# Side-chain substitutions in a minibinder for a Clostridium niameyense DUF4358 protein

The target was a DUF4358 domain-containing protein from Clostridium niameyense, and the sequence used may represent a single domain of it.

Target sequence: MRTCRKSLLIVMLINIMFFTMGCSKNIDISVDKIESNIINNINVDNMKKGNQKSLRRLYGINPNDLEEFSLYTPKSNMDVEEMLILKVKNEERIDDIKEKIENRVDRQITNFDGYGIKQVGLLNNYEIKTKNKYIFFVVSDKSEEIKELFIKSINQ

The site considered here centred on a helical stretch of the target from Asp95 to Ile109 and a neighbouring strand from Glu127 to Lys131. The binder was a helical miniprotein of 93 residues.

Starting design: SPPLSAEAESLIRRLVETLKAGGDADAVIAEMEERFGHTPKQKAGIRRLRQFVKDGEDSSPAFLQKALSLLVPPSEAESVKALFQKVLNEDLQ

Predicted complex (target, then binder):
């Protein structure tokens, strides 16, 4: 009896780039609705709501690449919890924007290395998820739970 | 471009082969971290490799290639790209 179910999944992932996308589920949910689903279930008082200026400053992301976004930033320079939900205008921009988020994580880890054991621990457990035009990013002690709320929201 | 070390070439091939076989990609990444995870740039590459595995079927091969390039000197980045594209095309079956 064969038990290598994971082999089939991973082989399928590698081969996806060479096949036309067959079953495309058109995902069109507002970021505001995704945010509401998350904050109705998760306390975010440890973060503050961000804007286009903080998006540019903290991530280097151009708001003109986005249809919509929601940003929660750390409350102070000693905090690292944050959340970002993006709806990108053009899927071709996904990889570049994801890299900008990764670069922020890199800078934050460097900033706390040697001092902030708790901060580095939170940063190392960041979650990033992409789907169609959506990018989700979170640093939180509940990061996996919040990611699952995002996934449920975009699959509705 | 300078050629990759035999060790870097071997580990990159093993990662791709392990992904194809559905094996323990985390174990290969841990081995790559022991060998190439020392500088801040290399650690950033390792973090990206782990995120690639966690994002599953929504992950981009281009993102994986870029993550692998962070593990080597900048002068060798084109050799990583060439190897990755070669190995990926070998695995179209």
């Amino acid at each position: 009896m064969r038990t290598c179910r994971k082999s089939l999944l991973i082989v399928m992932l590698i081969n996806i780039m060479f096949f036309t996308m067959g079953c495309s589920k058109n995902i069109d949910i507002s970021v505001d609705k995704i945010e509401s689903n998350i904050i109705n279930n998760i306390n975010v008082d440890n973060m503050k709501k961000g804007n286009q200026k903080s998006l540019r400053r903290l991530y280097g992301i151009n708001p003109n690449d986005l249809e919509e976004f929601s940003l929660y930033t750390p409350k102070s320079n000693m905090d690292v919890e944050e959340m970002l939900i993006l709806k990108v205008k053009n899927e071709e921009r996904i990889d570049d924007i994801k890299e900008k988020i990764e670069n922020r994580v890199d800078r934050q880890i460097t900033n706390f290395d040697g001092y902030g054991i708790k901060q580095v621990g939170l940063l190392n457990n960041y979650e990033i998820k992409t789907k169609n035009k959506y990018i989700f990013f979170v640093v939180s002690d509940k990061s996996e739970e919040i990611k699952e709320l995002f996934i449920k929201s975009i699959n509705q | 471009s300078p050629p990759l070390s035999a060790e870097a070439e071997s580990l990159i091939r093993r990662l791709v082969e392990t992904l194809k076989a559905g094996g323990d990609a985390d174990a290969v990444i841990a081995e790559m971290e022991e060998r190439f995870g020392h500088t801040p740039k290399q650690k950033a590459g390792i973090r990206r490799l782990r995120q690639f595995v966690k994002d599953g079927e929504d992950s981009s091969p281009a993102f994986l290639q870029k993550a692998l390039s962070l593990l080597v000197p900048p002068s060798e980045a084109e050799s990583v790209k060439a190897l990755f594209q070669k190995v990926l095309n070998e695995d179209l079956q």

All structures and binding changes described here were computed, and none was observed experimentally. Each variant was built from, and compared with, the best design up to that point, called the parent.

## The binder's C-terminal half

The starting design could not be placed reliably on the target, so none of its residues had assignable contacts. The first variant changed Phe63 to Glu in binder helix 4. The substitution was predicted to make binding worse. The position of the binder remained uncertain, leaving no structural account of why an acid served less well than the aromatic ring.

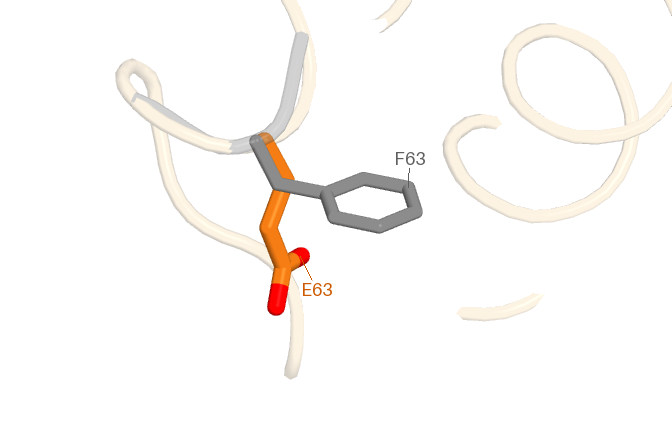
Phe63 to Glu, with the old binder laid onto the new pose, the old side chain gray and the new one orange; target residues, blue in these close-ups, were too distant to be drawn. Here and below, any dashes link polar atoms that lie close in one sampled model; the text follows the consensus of the predictions, so the two can differ.

Lys66 to Tyr replaced a flexible, positively charged side chain in the same helix with an aromatic one. According to the prediction, this variant bound the target worse than the parent. No partner could be identified for the tyrosine.

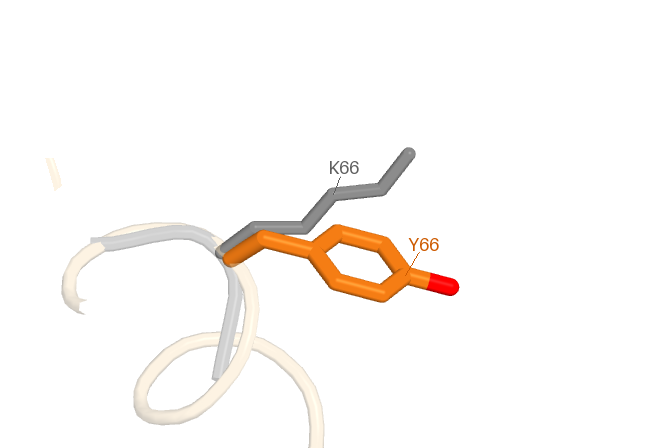
Lys66 to Tyr, with the old binder laid onto the new pose and no target residue near enough to draw.

The binder was next altered by Arg48 to Leu in helix 3 together with Leu88 to Phe in helix 5. Its predicted grip on the target was thereby loosened. The added hydrophobic character produced no defined interface, and the effects of the two substitutions could not be separated.

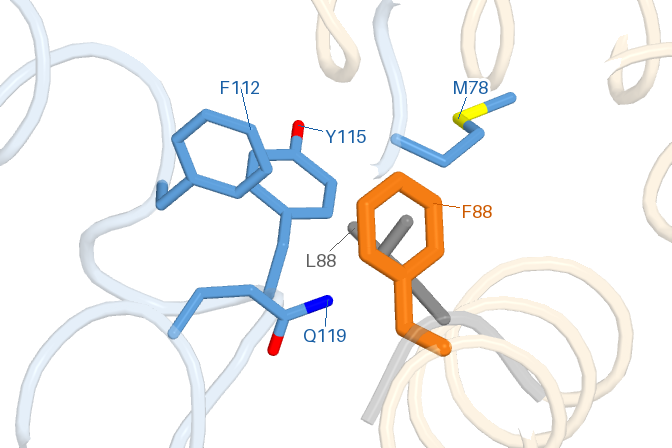
Leu88 to Phe near target Met78, Phe112, Tyr115 and Gln119, with the old binder laid onto the new pose.

Asp58 to Glu, which lengthened an acidic loop residue, was combined with Phe63 to Lys. The pair was computed to weaken binding, and the binder again lacked a dependable placement. Both variants with a charge at position 63 had thus fallen below the parent, although here the loop substitution may have contributed.

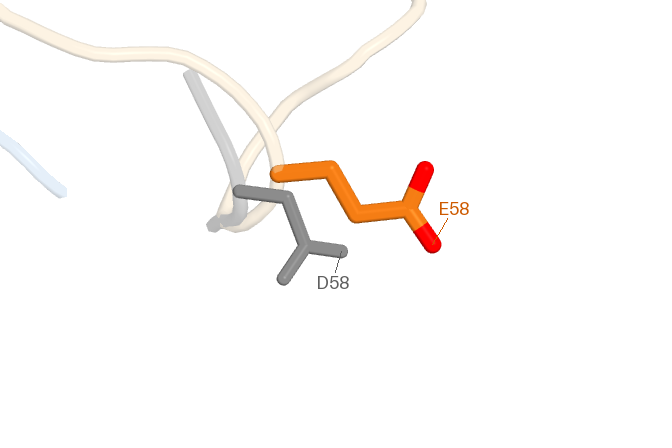
Asp58 to Glu, with the old binder laid onto the new pose and no target residue within drawing range.

Gln93 to Tyr put an aromatic ring on the binder's last residue. In the prediction, this variant bound less well than the parent. The orientation stayed unresolved, so no contact explained the decline.

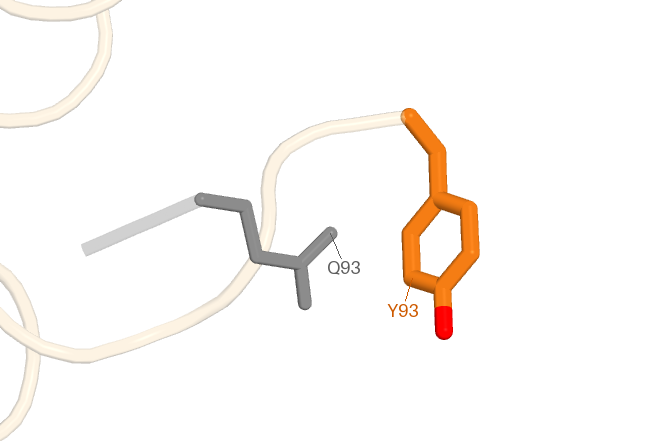
Gln93 to Tyr, with the old binder laid onto the new pose and no target residue close by.

Another variant carried Lys66 to Glu, a charge reversal, and Leu92 to Ile in the terminal loop. Its modelled hold on the target was looser than the parent's. Neither new residue could be given a contact, and neither could be blamed individually.

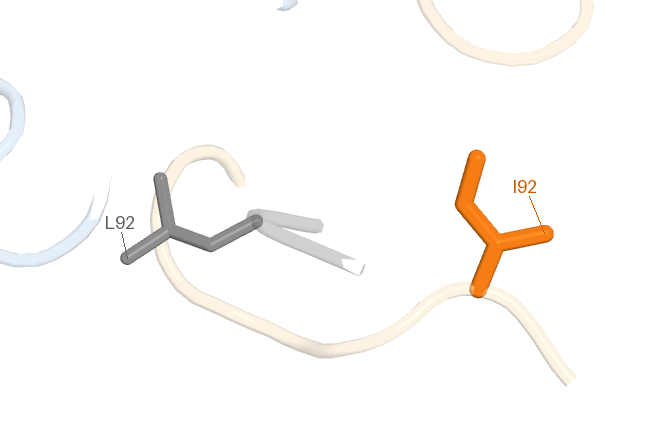
Leu92 to Ile, with the old binder laid onto the new pose and no target residue near enough to appear.

Glu57 to Asn shortened and neutralized a side chain in the loop between binder helices 3 and 4. This was predicted to make the binder bind worse. Loss of the negative charge may have mattered, but the complex was too uncertain to show how.

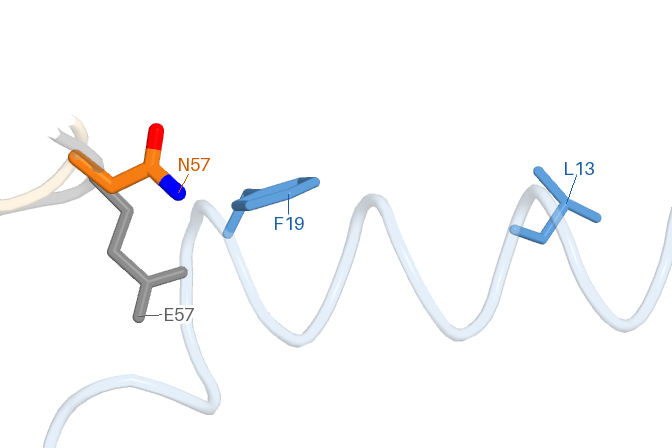
Glu57 to Asn, drawn with target Leu13 and Phe19.

Leu88 to Met exchanged a branched hydrophobic side chain in helix 5 for a more flexible one. According to the model, the variant bound more weakly than the parent. No trustworthy binding mode emerged, and the starting design was retained.

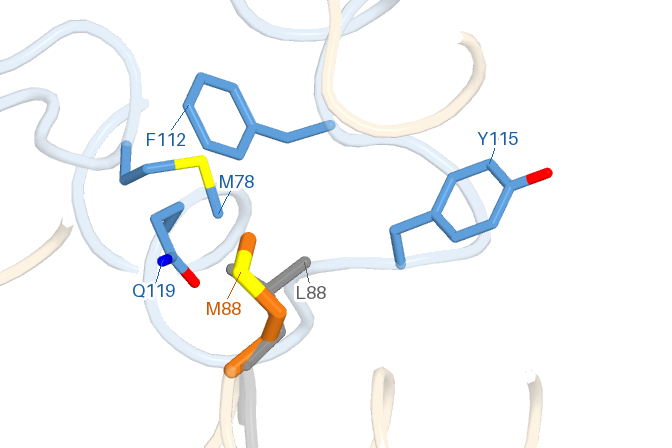
Leu88 to Met near target Met78, Phe112, Tyr115 and Gln119, with the old binder laid onto the new pose.

## Binder helix 3 and the following loop

The binder was then altered by Ala44 to Ser, which added a hydroxyl to a helix 3 residue with no established contacts. Its predicted grip was thereby tightened, and the variant became the parent. The binder now had a defined position, with Ser44 hydrogen-bonded to target Asp106. A small donor suits an exposed carboxylate, and this bond plausibly helped to settle the helix against the target.

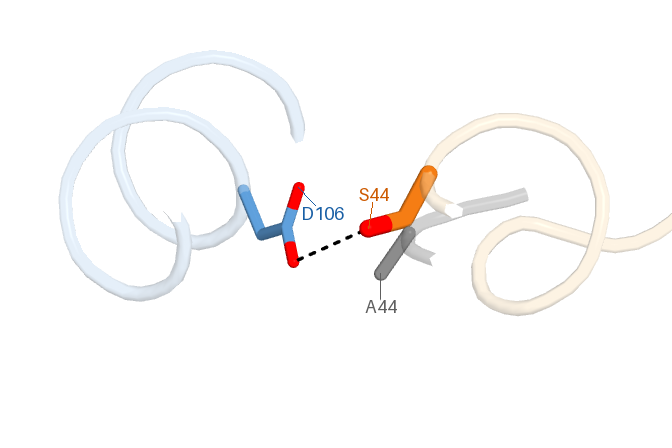
Ala44 to Ser, drawn with target Asp106.

Ser59 to Ile and Ser60 to Leu were introduced together in the loop. In the parent, Ser59 only grazed target Lys98, whereas Ser60 formed a hydrogen bond with target Asp95. The substitutions were predicted to make binding far worse, and the binder's position became uncertain again. Leucine could not have kept the serine's side-chain hydrogen bond, and both bulky groups probably fitted poorly against this charged surface. Their separate contributions were unknown.

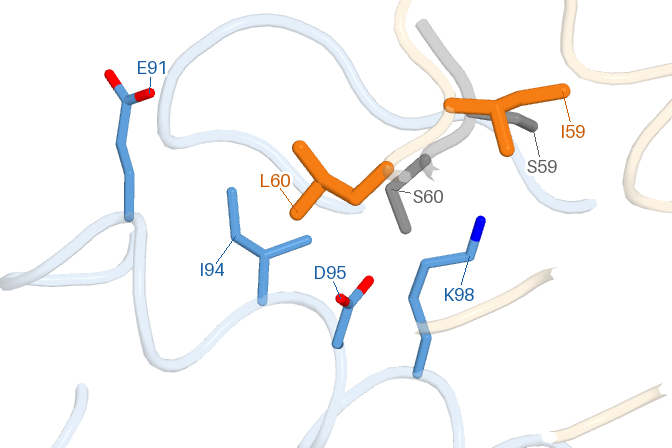
Ser59 to Ile and Ser60 to Leu, drawn with target Glu91, Ile94, Asp95 and Lys98.

Asp55 to Asn removed a charge from helix 3 while preserving the side chain's shape. The aspartate had formed salt bridges with target Lys98 and Lys129, and hydrogen bonds with the backbone and side chain of Thr130. It also lay against Lys129, with which it shared a backbone hydrogen bond. According to the prediction, the variant bound far worse than the parent. It could no longer be placed reliably. Because an amide can form hydrogen bonds but not salt bridges, the result suggested that the negative charge itself anchored the binder between the target's helix and strand.

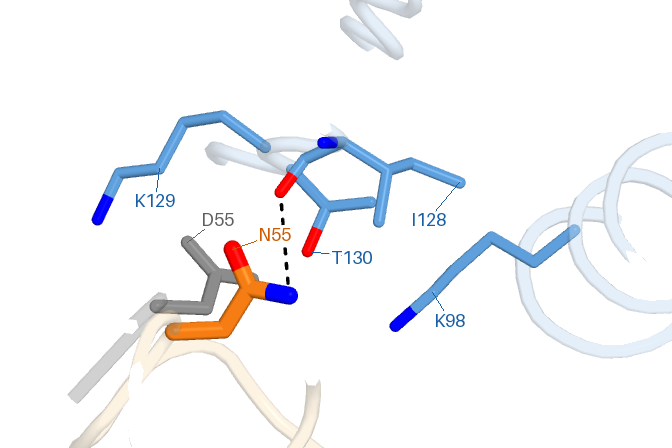
Asp55 to Asn, drawn with target Lys98, Ile128, Lys129 and Thr130.

The loop was next altered by Glu57 to Asp and Asp58 to Gly. Glu57 had no persistent target contact. Asp58 formed salt bridges with target Lys129 and Lys131, made a backbone hydrogen bond to Thr130, and rested against Thr130 and Lys131. The binder's modelled grip was tightened, and both substitutions were carried forward. Asp57 took over the salt bridges to Lys129 and Lys131, while Gly58 only brushed Lys98, Lys129 and Thr130. Glycine's backbone freedom may have let the loop present its acid more favorably, but neither substitution was tested alone.

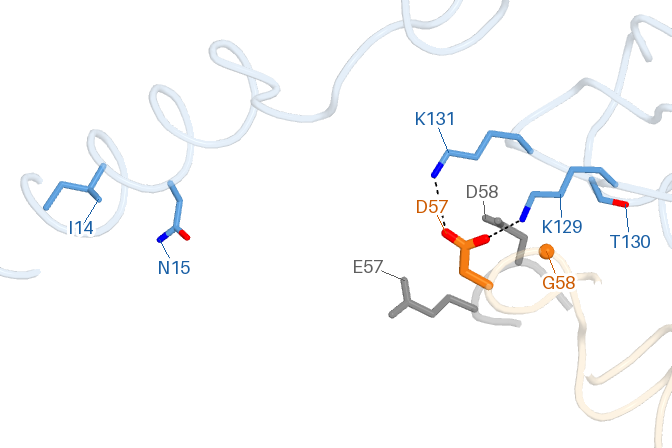
Glu57 to Asp and Asp58 to Gly, drawn with target Ile14, Asn15, Lys129, Thr130 and Lys131.

## Binder helices 4, 3 and 1

Phe63 to Leu reduced the size of a helix 4 side chain that lay against target Lys98 and Glu102. The substitution was predicted to improve binding and was kept. Leu63 sat against Asp95 and Lys98, and binder Gly58 gained a backbone hydrogen bond to Lys98. The smaller hydrophobic group probably still covered the aliphatic part of the lysine while letting the loop settle closer. A preference for nonpolar contact would also fit the earlier glutamate and lysine variants, though these had been made in a poorly defined complex.

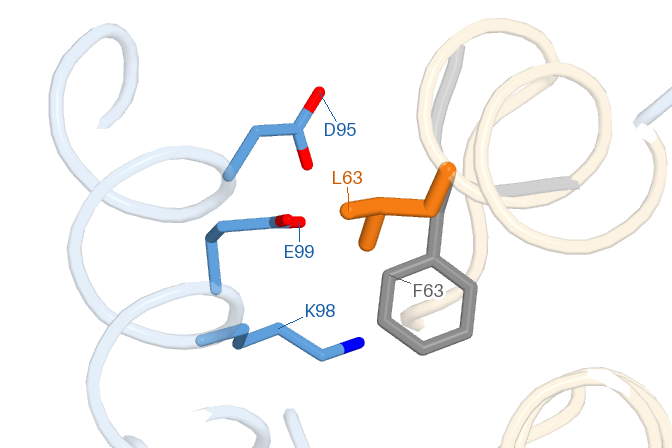
Phe63 to Leu near target Asp95, Lys98 and Glu99, with the old binder laid onto the new pose.

Gln65 to Glu added a negative charge to helix 4 at a position with no lasting target contact. According to the prediction, this variant bound better than the parent, which it replaced. The binder shifted on the target, but Glu65 also lacked a steady partner. Direct contacts therefore did not explain the gain.

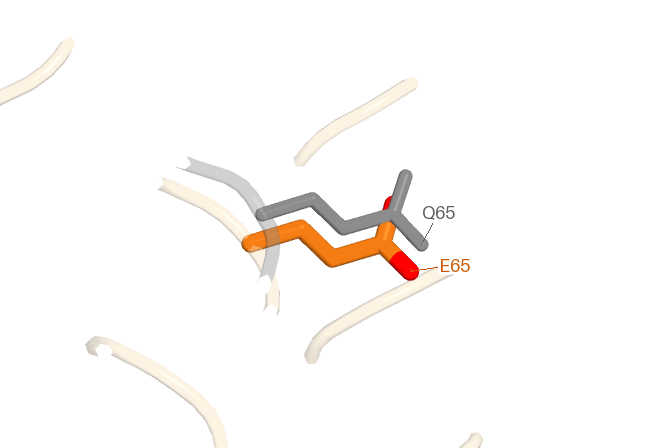
Gln65 to Glu, with no target residue close enough to be drawn.

The binder was then altered by Leu19 to Ile in helix 1 and Leu63 to Val. Leu19 made no regular contact with the target, while Leu63 rested on target Asp95 and Lys98. The predicted grip was greatly loosened. The binder moved, Val63 scarcely reached those residues, and Ile19 stayed out of the interface. Valine may have been too short to fill the space, although isoleucine could also have disturbed the binder's own packing.

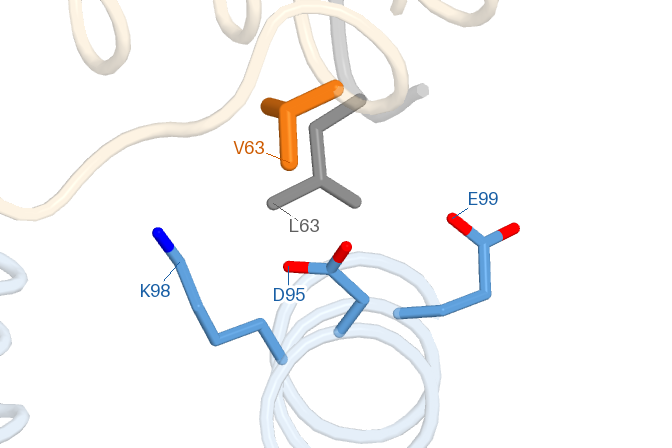
Leu63 to Val, drawn with target Asp95, Lys98 and Glu99.

Ser44 to Met placed a long, nonpolar side chain where the serine had hydrogen-bonded to target Asp106. This was computed to make binding far worse. Met44 lay against Asp106 without the hydrogen bond, the binder was displaced, and its Arg47 lost contact with target Tyr126. Together with the alanine of the starting design, this suggested that the position needed a small hydrogen-bond donor, which extra bulk could not replace.

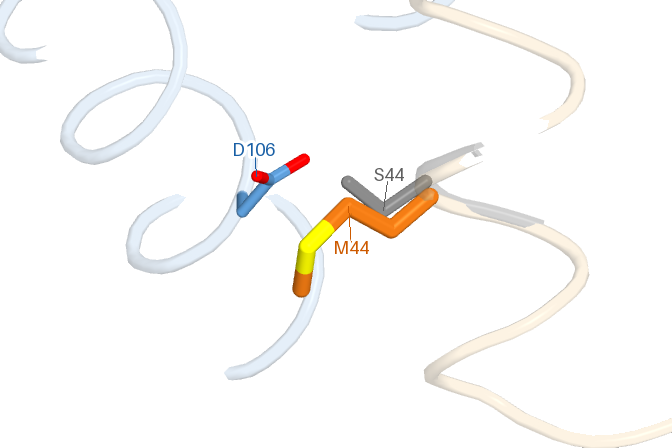
Ser44 to Met, drawn with target Asp106.

Leu19 to Phe was combined with Arg48 to Glu. Leu19 had no steady target partner, whereas Arg48 formed salt bridges with target Glu99 and Asp106, hydrogen-bonded to Asn103 and lay along Glu102. According to the prediction, the variant bound far worse than the parent. Its position on the target became indeterminate. Repulsion between Glu48 and the acidic helix face was a likely cause, but strain from the larger residue at position 19 could not be excluded.

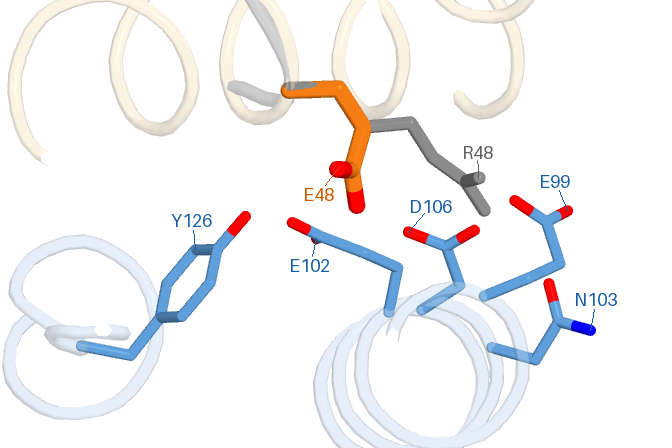
Arg48 to Glu near target Glu99, Glu102, Asn103, Asp106 and Tyr126, with the variant laid onto the earlier design's pose.

## The assembled interface

The best design carried Ala44 to Ser, Glu57 to Asp, Asp58 to Gly, Phe63 to Leu and Gln65 to Glu. It was predicted to bind far better than the starting design, and its interface was modelled with confidence.

Final design: SPPLSAEAESLIRRLVETLKAGGDADAVIAEMEERFGHTPKQKSGIRRLRQFVKDGDGSSPALLEKALSLLVPPSEAESVKALFQKVLNEDLQ

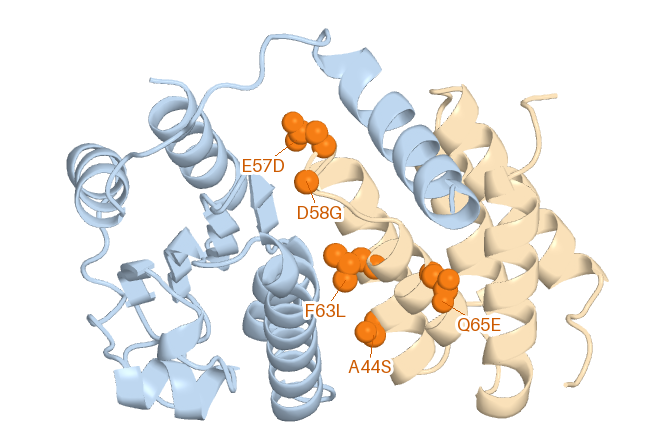
The final complex, with the target pale blue, the binder pale orange and the side chains that differ from the start shown as orange spheres.

The predictions favored basic and hydrogen-bonding side chains against the acidic face of the target helix. Binder Ser44 and Arg47 engaged Asp106, Arg48 bridged Glu99 and Asp106, Lys66 paired with Glu99, and Ser60 bonded to Asp95. Toward the target strand, binder Arg47 lay against Ile109 and Tyr126, Gln51 bonded to the backbone of Tyr126 and Ile128, and Lys54 paired with Glu127. Arg47, Gln51 and Lys54 were never substituted, so their roles rested on modelled contacts alone.

Against the target's lysines, the predictions favored short acids: binder Asp55 at Lys98 and Thr130, and Asp57, accompanied by Gly58, at Lys129 and Lys131. Position 63 was best served by a medium-sized hydrophobic residue over Asp95 and Lys98, and glutamate was preferred at 65 for reasons that remained unclear.

The clearest changes to avoid were neutralizing Asp55 and putting a bulky nonpolar residue at 44. With less certainty, since they came from paired substitutions, the predictions also disfavored hydrophobic residues at 59 and 60, an acid at 48, valine at 63 and replacement of Leu19.